The target was a transcriptional repressor from Pseudomonadota bacteria, or possibly one domain of it.

Target sequence: MPHTHTNTHSLTDPLMDKVANKCAENGARLTPKRSKLLACLLKSNHALSAYEIIDLFKQQNDENISAMSAYRILEFLEEQQLVHKLQLANKYIACKHIACDHSHETSQFLICIKCSKVREVSIDKAVVEAISHNVTDAGFTLASRQLEVNCVCDKCTQL

The starting design was a minibinder of 65 residues: GLSPEERKYLFAKNLLREPVKEKVSEKQFKETAKELMQYVKKDSKKLRKEVKKLIKKAYKKLKAQ

This is the structural model for those sequences.
């Protein structure tokens, strides 16, 4: 009976093991390159452009990644709900809820316009309903499960 | 909705806007273009021609900066 255990990533990062298992439950594989790119985003508390991620990947892994590979990996990570693309900023962040069970109705992303610090928060259902009501009154329907809000963070407010 | 080739065309179009916005080097752009042509290598001649057109237009914009 062949006895091949090539689980090279399960012992080095408990968070990444959880992420890999969740990907596998969806029929997807968190390859080493996908894991390394996600790790770049997890280490940052600022939103990053795809090219900032490429530079950070090289810095952290001593390994180049092409723009094509980076965008395909970011697309995969978005599909797995591990990464959010901030459409207005054209930047990416790691999902705060990677390690927990999901079942969030709507996430709110608070983006500091002065320093680009990002924080993901849960939004009360009553607030979502009020926003939806205003959107409906204007002749639109709320289509996104995530809301991006330009803000000023506490540190930038005190300067 | 979108066919596989339509999705690849849109991916190529979106991808090629980023090098111009980021003002990447000519070398980085050519590497991206080469990989994009590999990505559509097995697709129809029509798609490959359209992707080549996108590459040429983006390269002209990059050089015009």
């Amino acid at each position: 009976m062949p006895h091949t255990h090539t689980n090279t990533h399960s012992l080095t990062d408990p968070l990444m093991d959880k992420v890999a298992n969740k990907c596998a439950e969806n029929g997807a594989r968190l390859t080493p390159k996908r894991s390394k790119l996600l790790a770049c985003l997890l280490k940052s508390n600022h939103a990053l452009s795809a090219y900032e991620i490429i530079d950070l990947f090289k810095q952290q892994n001593d390994e180049n990644i092409s723009a094509m590979s980076a965008y395909r990996i970011l697309e995969f990570l978005e599909e797995q709900q591990l990464v959010h693309k901030l459409q207005l900023a054209n930047k990416y962040i790691a999902c705060k809820h990677i390690a927990c069970d999901h079942s969030h109705e709507t996430s709110q992303f608070l983006i500091c316009i002065k320093c680009s610090k990002v924080r993901e928060v849960s939004i009360d259902k009553a607030v979502v309903e009020a926003i939806s009501h205003n959107v409906t009154d204007a002749g639109f329907t709320l289509a996104s499960r995530q809301l991006e809000v330009n803000c000023v963070c506490d540190k930038c407010t005190q300067l | 909705g979108l066919s596989p080739e339509e999705r690849k065309y849109l991916f190529a179009k979106n991808l090629l806007r980023e090098p111009v916005k980021e003002k990447v080097s000519e070398k980085q752009f050519k590497e991206t273009a080469k990989e994009l042509m590999q990505y559509v290598k097995k697709d129809s001649k029509k798609l490959r021609k359209e992707v080549k057109k996108l590459i040429k237009k983006a390269y002209k914009k990059l050089k015009a900066q």

The site on the target included the helical residues Tyr51, Ala67, Met68, Tyr71, Arg72 and Glu75, the strand residues Lys85 and Asn90, and the loop residues Ser49 and Ser66. Every structure and every change in binding described here was computed by a model, and none was measured.

Round 1 changed glutamate 35 to serine in the binder's second helix. The starting design could not be placed reliably on the target, so the glutamate had no assignable contacts. The mutant ranked worse and was dropped. Its placement was also uncertain, leaving the result unexplained.

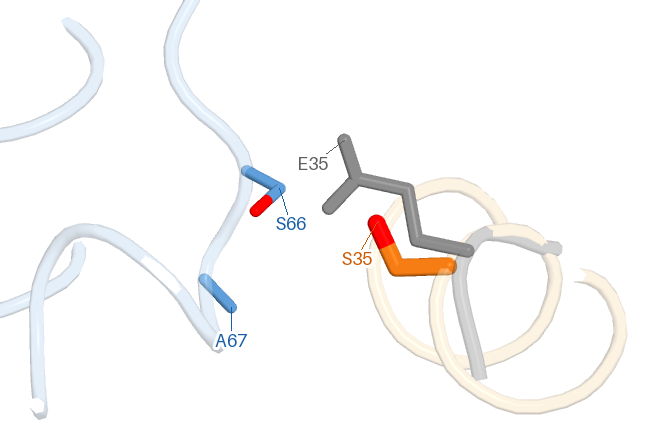
Glutamate 35 to serine near target Ser66 and Ala67, with the old binder laid onto the new pose, the old side chain in gray, the new one in orange and target residues in blue. These views use one predicted model apiece and draw its polar contacts as dashes; the text follows the consensus of the predictions, so the two can differ.

Round 2 changed glutamate 18 to glutamine in the first helix, again with no known contacts to go on. The ranking hardly moved, and the glutamate stayed. Removing this charge did not settle where the binder sat.

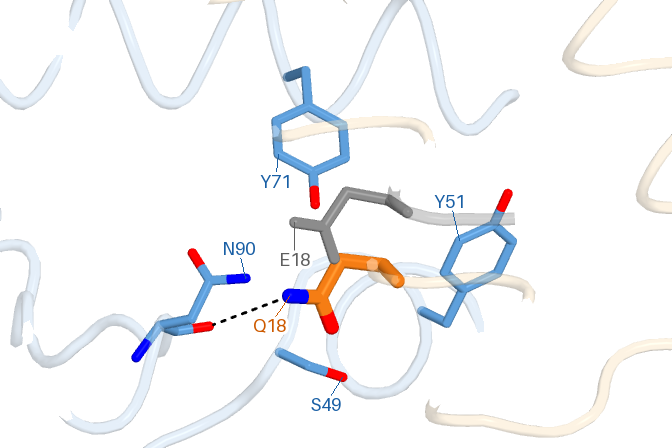
Glutamate 18 to glutamine, with target Ser49, Tyr51, Tyr71 and Asn90.

In round 3, the mutation was proline 19 to leucine, at a first-helix position whose partners were likewise unknown. The calculation favored it, and it was carried forward. The binder now had a defined placement, with Leu19 against target Tyr51. Proline lacks the backbone amide hydrogen that helices use for hydrogen bonding, so leucine may have steadied the helix while giving the tyrosine ring a nonpolar partner.

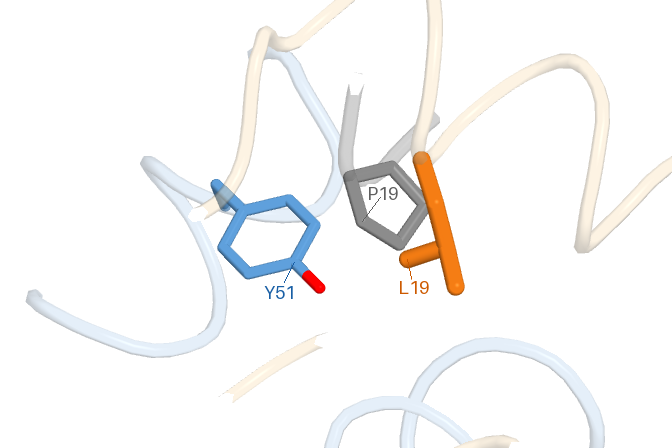
Proline 19 to leucine, beside target Tyr51.

Round 4 changed tyrosine 39 to tryptophan, where the second helix rested on target Met68 and Arg72. This was expected to enhance affinity, and it joined Leu19 in the best design so far. Trp39 kept both partners, and binder Phe11 gained a contact with target Glu75. The larger ring probably covered more of the methionine and arginine side chains.

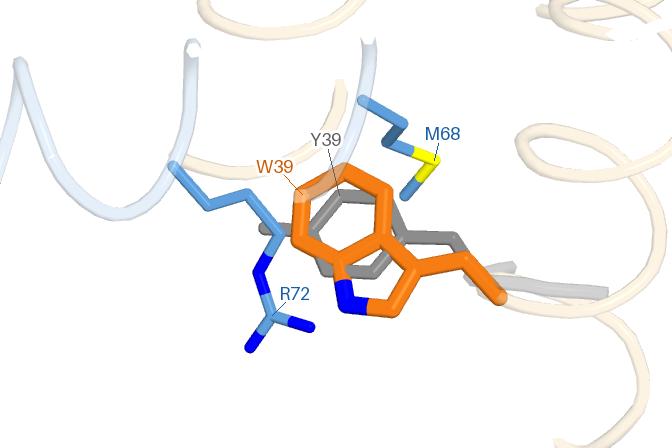
Tyrosine 39 to tryptophan, with target Met68 and Arg72.

Round 5 combined phenylalanine 11 to methionine with glutamine 28 to leucine. In the first helix, Phe11 lay against target Met68, Tyr71, Arg72 and Glu75, while Gln28 in the second only grazed Tyr51. The pair ranked far worse and was discarded. Leu28 packed against Tyr51, but Met11 reached only Met68 and Arg72. Losing the broad aromatic ring was a plausible cause, although neither mutation was tested alone.

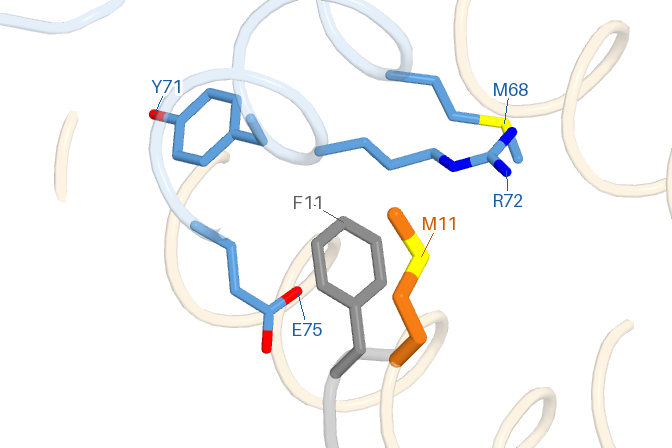
Phenylalanine 11 to methionine, among target Met68, Tyr71, Arg72 and Glu75.

Round 6 changed leucine 19 to aspartate, at the contact with target Tyr51. By the model, this variant was much less likely to bind, so leucine stayed. Asp19 hydrogen-bonded to Tyr51 and binder Leu15 reached target Ala67, but binder Phe11 lost Glu75 and binder Glu18 lost its salt bridge to Lys85. Aspartate is costly to remove from water and forms helices poorly, which may have outweighed the new bond.

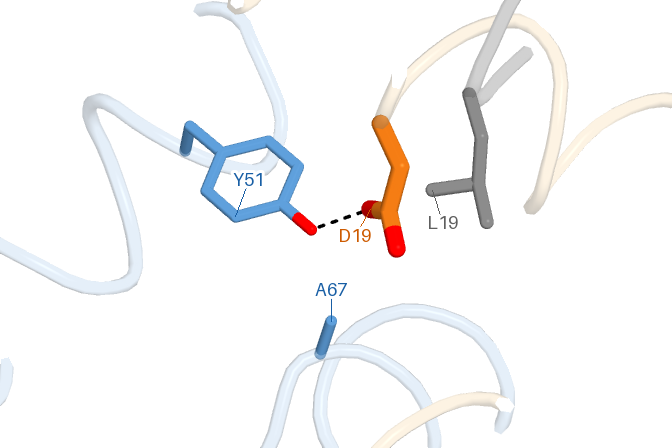
Leucine 19 to aspartate, with target Tyr51 and Ala67.

Round 7 paired leucine 19 to phenylalanine with glutamate 35 to tyrosine. Leu19 touched target Tyr51, while Glu35 hydrogen-bonded to target Ser66 and leaned on Met68. The calculation strongly disfavored the pair, and neither was kept. The binder could no longer be placed with confidence. Either bulky ring might have crowded the interface, but there were no reliable contacts to check.

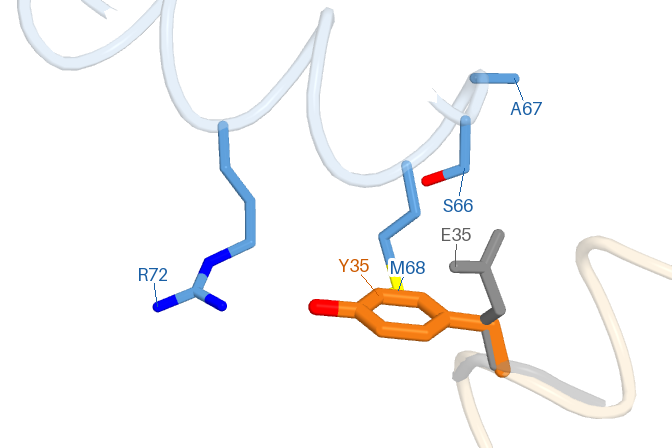
Glutamate 35 to tyrosine, with the variant laid onto the earlier design's pose near target Ser66, Ala67, Met68 and Arg72.

Round 8 changed phenylalanine 11 to glutamine and leucine 15 to phenylalanine. Sitting a helical turn apart, both old residues touched target Met68 and Tyr71, and Phe11 also met Arg72 and Glu75. The combination was expected to hurt greatly and was set aside. Phe15 added target Ala67, and contacts formed elsewhere with Ser49 and Tyr51, but Gln11 only brushed Glu75 and binder Trp39 lost Arg72. The gains apparently could not replace the packing around position 11, though Phe15 may have shared the blame.

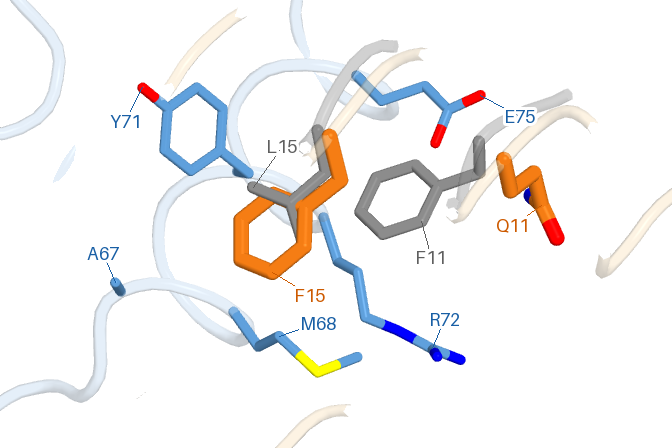
Leucine 15 to phenylalanine and phenylalanine 11 to glutamine, with target Ala67, Met68, Tyr71, Arg72 and Glu75.

Round 9 tested tryptophan 39 to phenylalanine, over target Met68 and Arg72. It was expected to reduce affinity sharply, and tryptophan remained. Phe39 touched the same residues, so the difference probably lay in how fully it covered them. That reading also fitted tryptophan's earlier advantage over tyrosine.

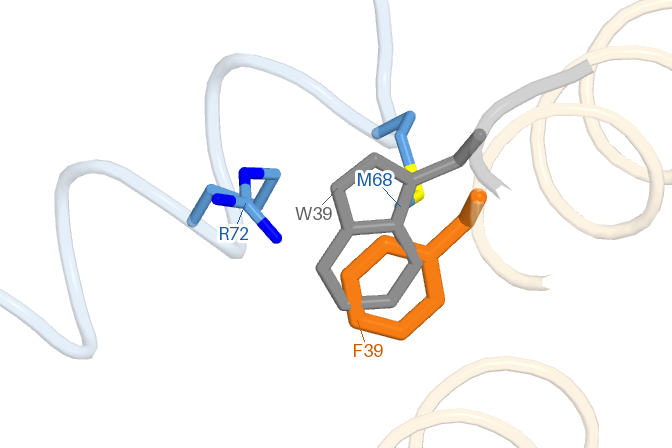
Tryptophan 39 to phenylalanine, against target Met68 and Arg72.

Round 10 changed valine 24 to alanine in the loop between the helices, where valine contacted target Tyr51. The mutant ranked far worse and was dropped. Ala24 scarcely reached the ring, although binder Gln28 now packed against it. Valine's branched side chain likely provided nonpolar cover that a lone methyl group could not.

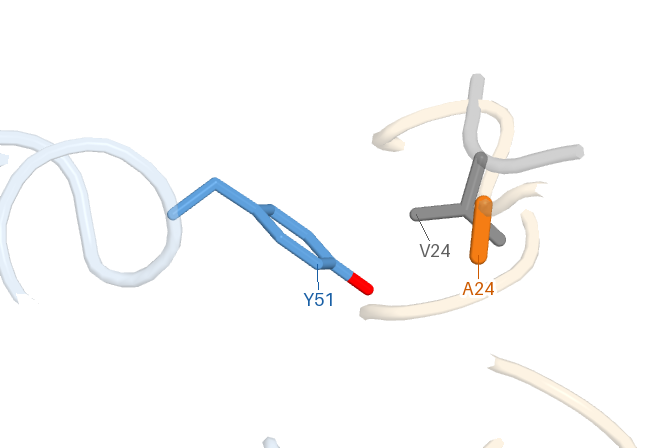
Valine 24 to alanine, beside target Tyr51.

Round 11 brought together phenylalanine 11 to valine and glutamate 18 to aspartate. Phe11 spanned target Met68, Tyr71, Arg72 and Glu75, while Glu18 touched Tyr71, formed a salt bridge with Lys85 and hydrogen-bonded to Asn90. This variant was heavily disfavored by the calculation and went no further. Val11 lost Met68 and Arg72, and Asp18 bonded to Tyr71 and Asn90 without the salt bridge. Elsewhere on the binder, Arg7 paired with target Glu75, Arg17 bonded to Asn90 but approached the like-charged Lys85, and Glu35 lost its bond to Ser66. Reduced packing at position 11 was again a suspect, though only one of several.

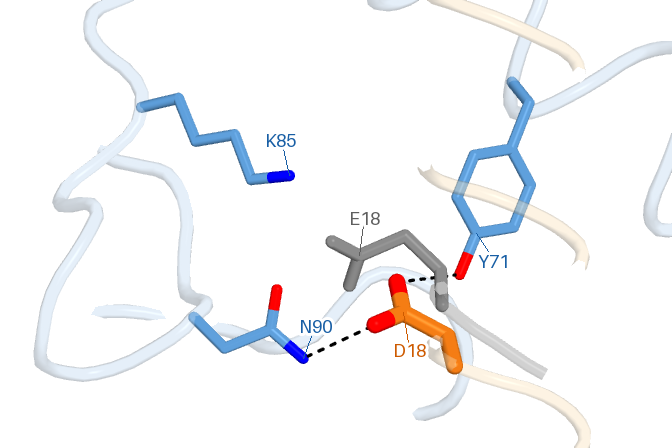
Glutamate 18 to aspartate, with target Tyr71, Lys85 and Asn90.

Round 12 changed leucine 15 to valine, shortening a side chain that met target Met68 and Tyr71. The mutation was expected to hurt and was not retained. Val15 kept only Tyr71, suggesting that this position needed enough length to reach Met68.

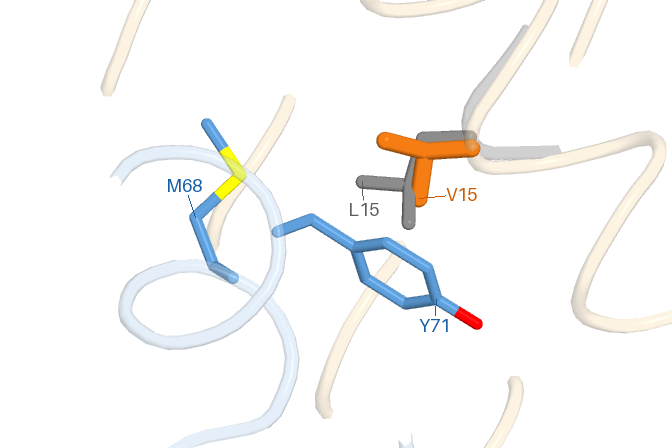
Leucine 15 to valine, with target Met68 and Tyr71.

Round 13 combined leucine 36 to valine with tryptophan 39 to phenylalanine. Both old residues contacted target Met68 from the second helix, and Trp39 also covered Arg72. The result ranked worse and was discarded. Val36 made only marginal contact with Met68, while Phe39 kept both partners. The setback was milder than with Phe39 alone, a difference the contacts did not explain.

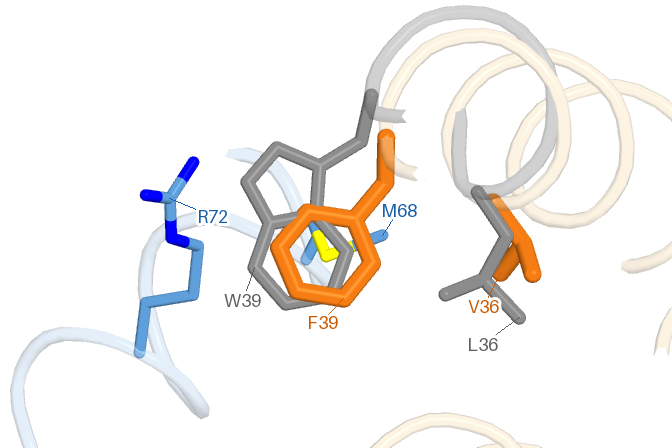
Tryptophan 39 to phenylalanine and leucine 36 to valine, near target Met68 and Arg72.

Round 14 changed leucine 15 to methionine and glutamate 18 to serine. Leu15 lay on target Met68 and Tyr71, and Glu18 engaged Tyr71, Lys85 and Asn90. The model judged this variant more likely to bind, making it the best design so far. Met15 preserved both contacts. Ser18 still touched Tyr71, hydrogen-bonded to Lys85 and Asn90, and added a backbone hydrogen bond to Asn90. Nearby, binder Leu19 gained packing with target Tyr71, Lys21 with Asn90, and Glu22 bonded to Ser49. A small serine may have let the helix settle closer while methionine maintained reach, but the credit could not be divided between them.

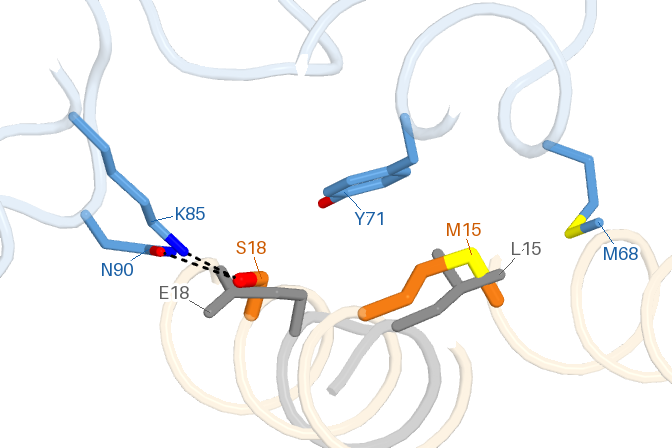
Glutamate 18 to serine and leucine 15 to methionine, with target Met68, Tyr71, Lys85 and Asn90.

Round 15 tested serine 18 to valine, replacing the residue that touched target Tyr71 and bonded to Lys85 and Asn90. A large reduction in affinity was predicted, so serine stayed. The mutant had no dependable placement. Valine is bulkier and has no hydroxyl, which probably suited this polar spot poorly.

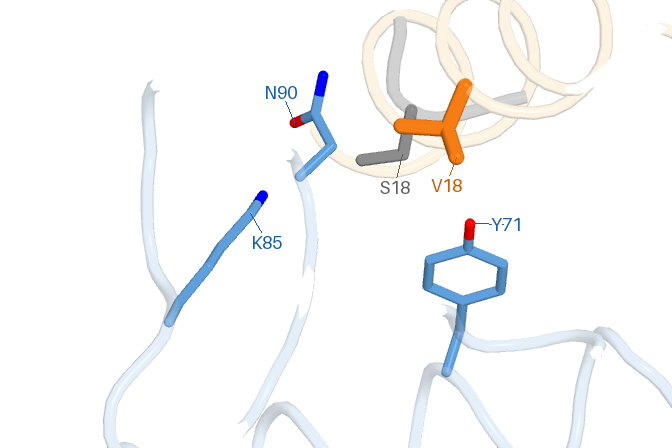
Serine 18 to valine, with target Tyr71, Lys85 and Asn90.

Round 16 changed serine 25 to threonine, at a loop position with no persistent target contact. The calculation was essentially indifferent, and the mutation was left out. Thr25 found no steady partner either, which likely explained the tolerance. Elsewhere, binder Arg7 gained a salt bridge with target Glu79, and binder Thr32 lost its contact with Ala67.

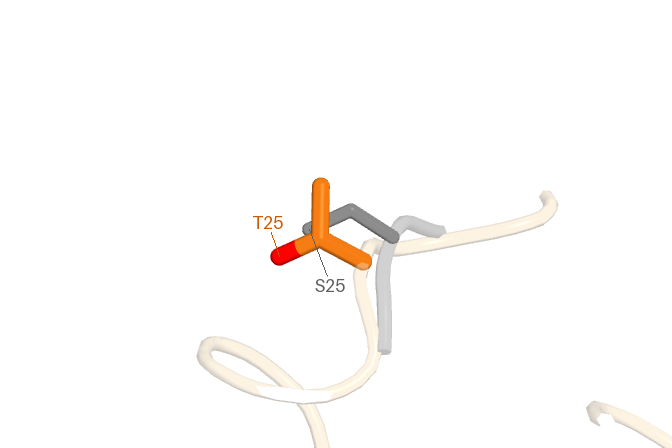
Serine 25 to threonine, with no target residue near enough to draw.

Round 17 changed lysine 13 to arginine, at a first-helix position that made no lasting contact with the target. It ranked about the same, and lysine was retained. Arg13 preserved the charge and also stayed clear of the target, so little effect was unsurprising. Binder Ser18 traded its hydrogen bond to target Lys85 for one to Tyr71.

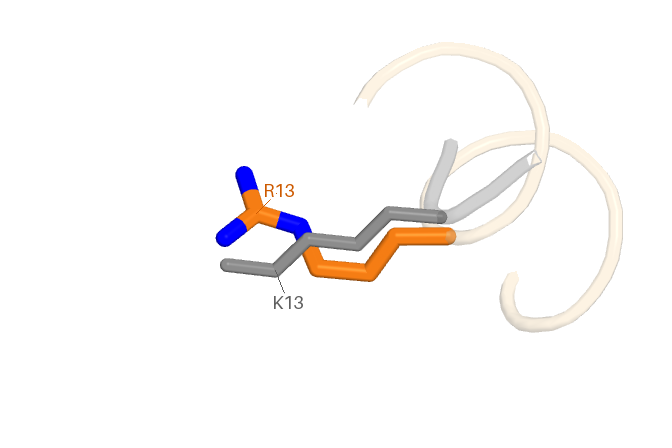
Lysine 13 to arginine, with no target residue close enough to show.

The best design overall came from round 14 and ranked far better than the start, with a confidently predicted interface. It carried leucine 15 to methionine, glutamate 18 to serine, proline 19 to leucine and tyrosine 39 to tryptophan.

Final sequence: GLSPEERKYLFAKNMLRSLVKEKVSEKQFKETAKELMQWVKKDSKKLRKEVKKLIKKAYKKLKAQ

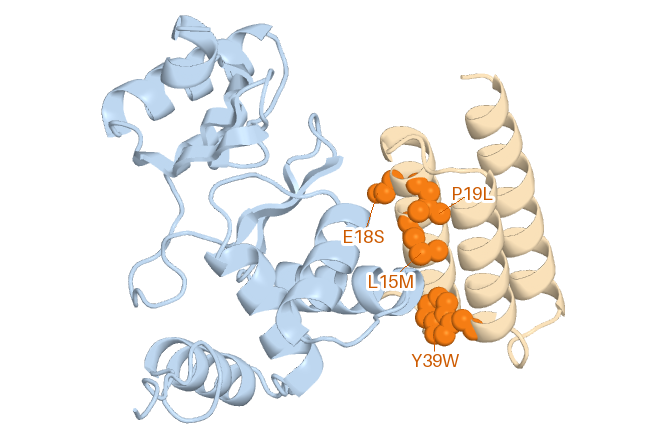
The whole final complex, with the target in pale blue, the binder in pale orange and side chains that differ from the start as orange spheres.

Against this target, the predictions favored broad nonpolar coverage of Met68, Tyr71 and Arg72. The binder supplied it with phenylalanine at 11, tryptophan at 39 and a long side chain such as methionine or leucine at 15, supported by Leu36. Around target Tyr51 and Tyr71, they favored valine at binder position 24 and a helix-friendly leucine at 19. Polar groups completed the modelled interface: a small hydrogen-bonding serine at 18, introduced together with Met15, faced target Lys85 and Asn90, while binder Glu22, Thr32 and Glu35 bonded to Ser49, Tyr51 and Ser66, respectively.

The predictions argued against smaller side chains at 15, 24 or 39, proline or aspartate at 19, and valine at 18. Every variant that replaced Phe11 or Glu35 also ranked lower, though most carried a second mutation. Conservative swaps at 13 and 25 made little difference, and new contacts elsewhere did not rescue designs that gave up the central packing.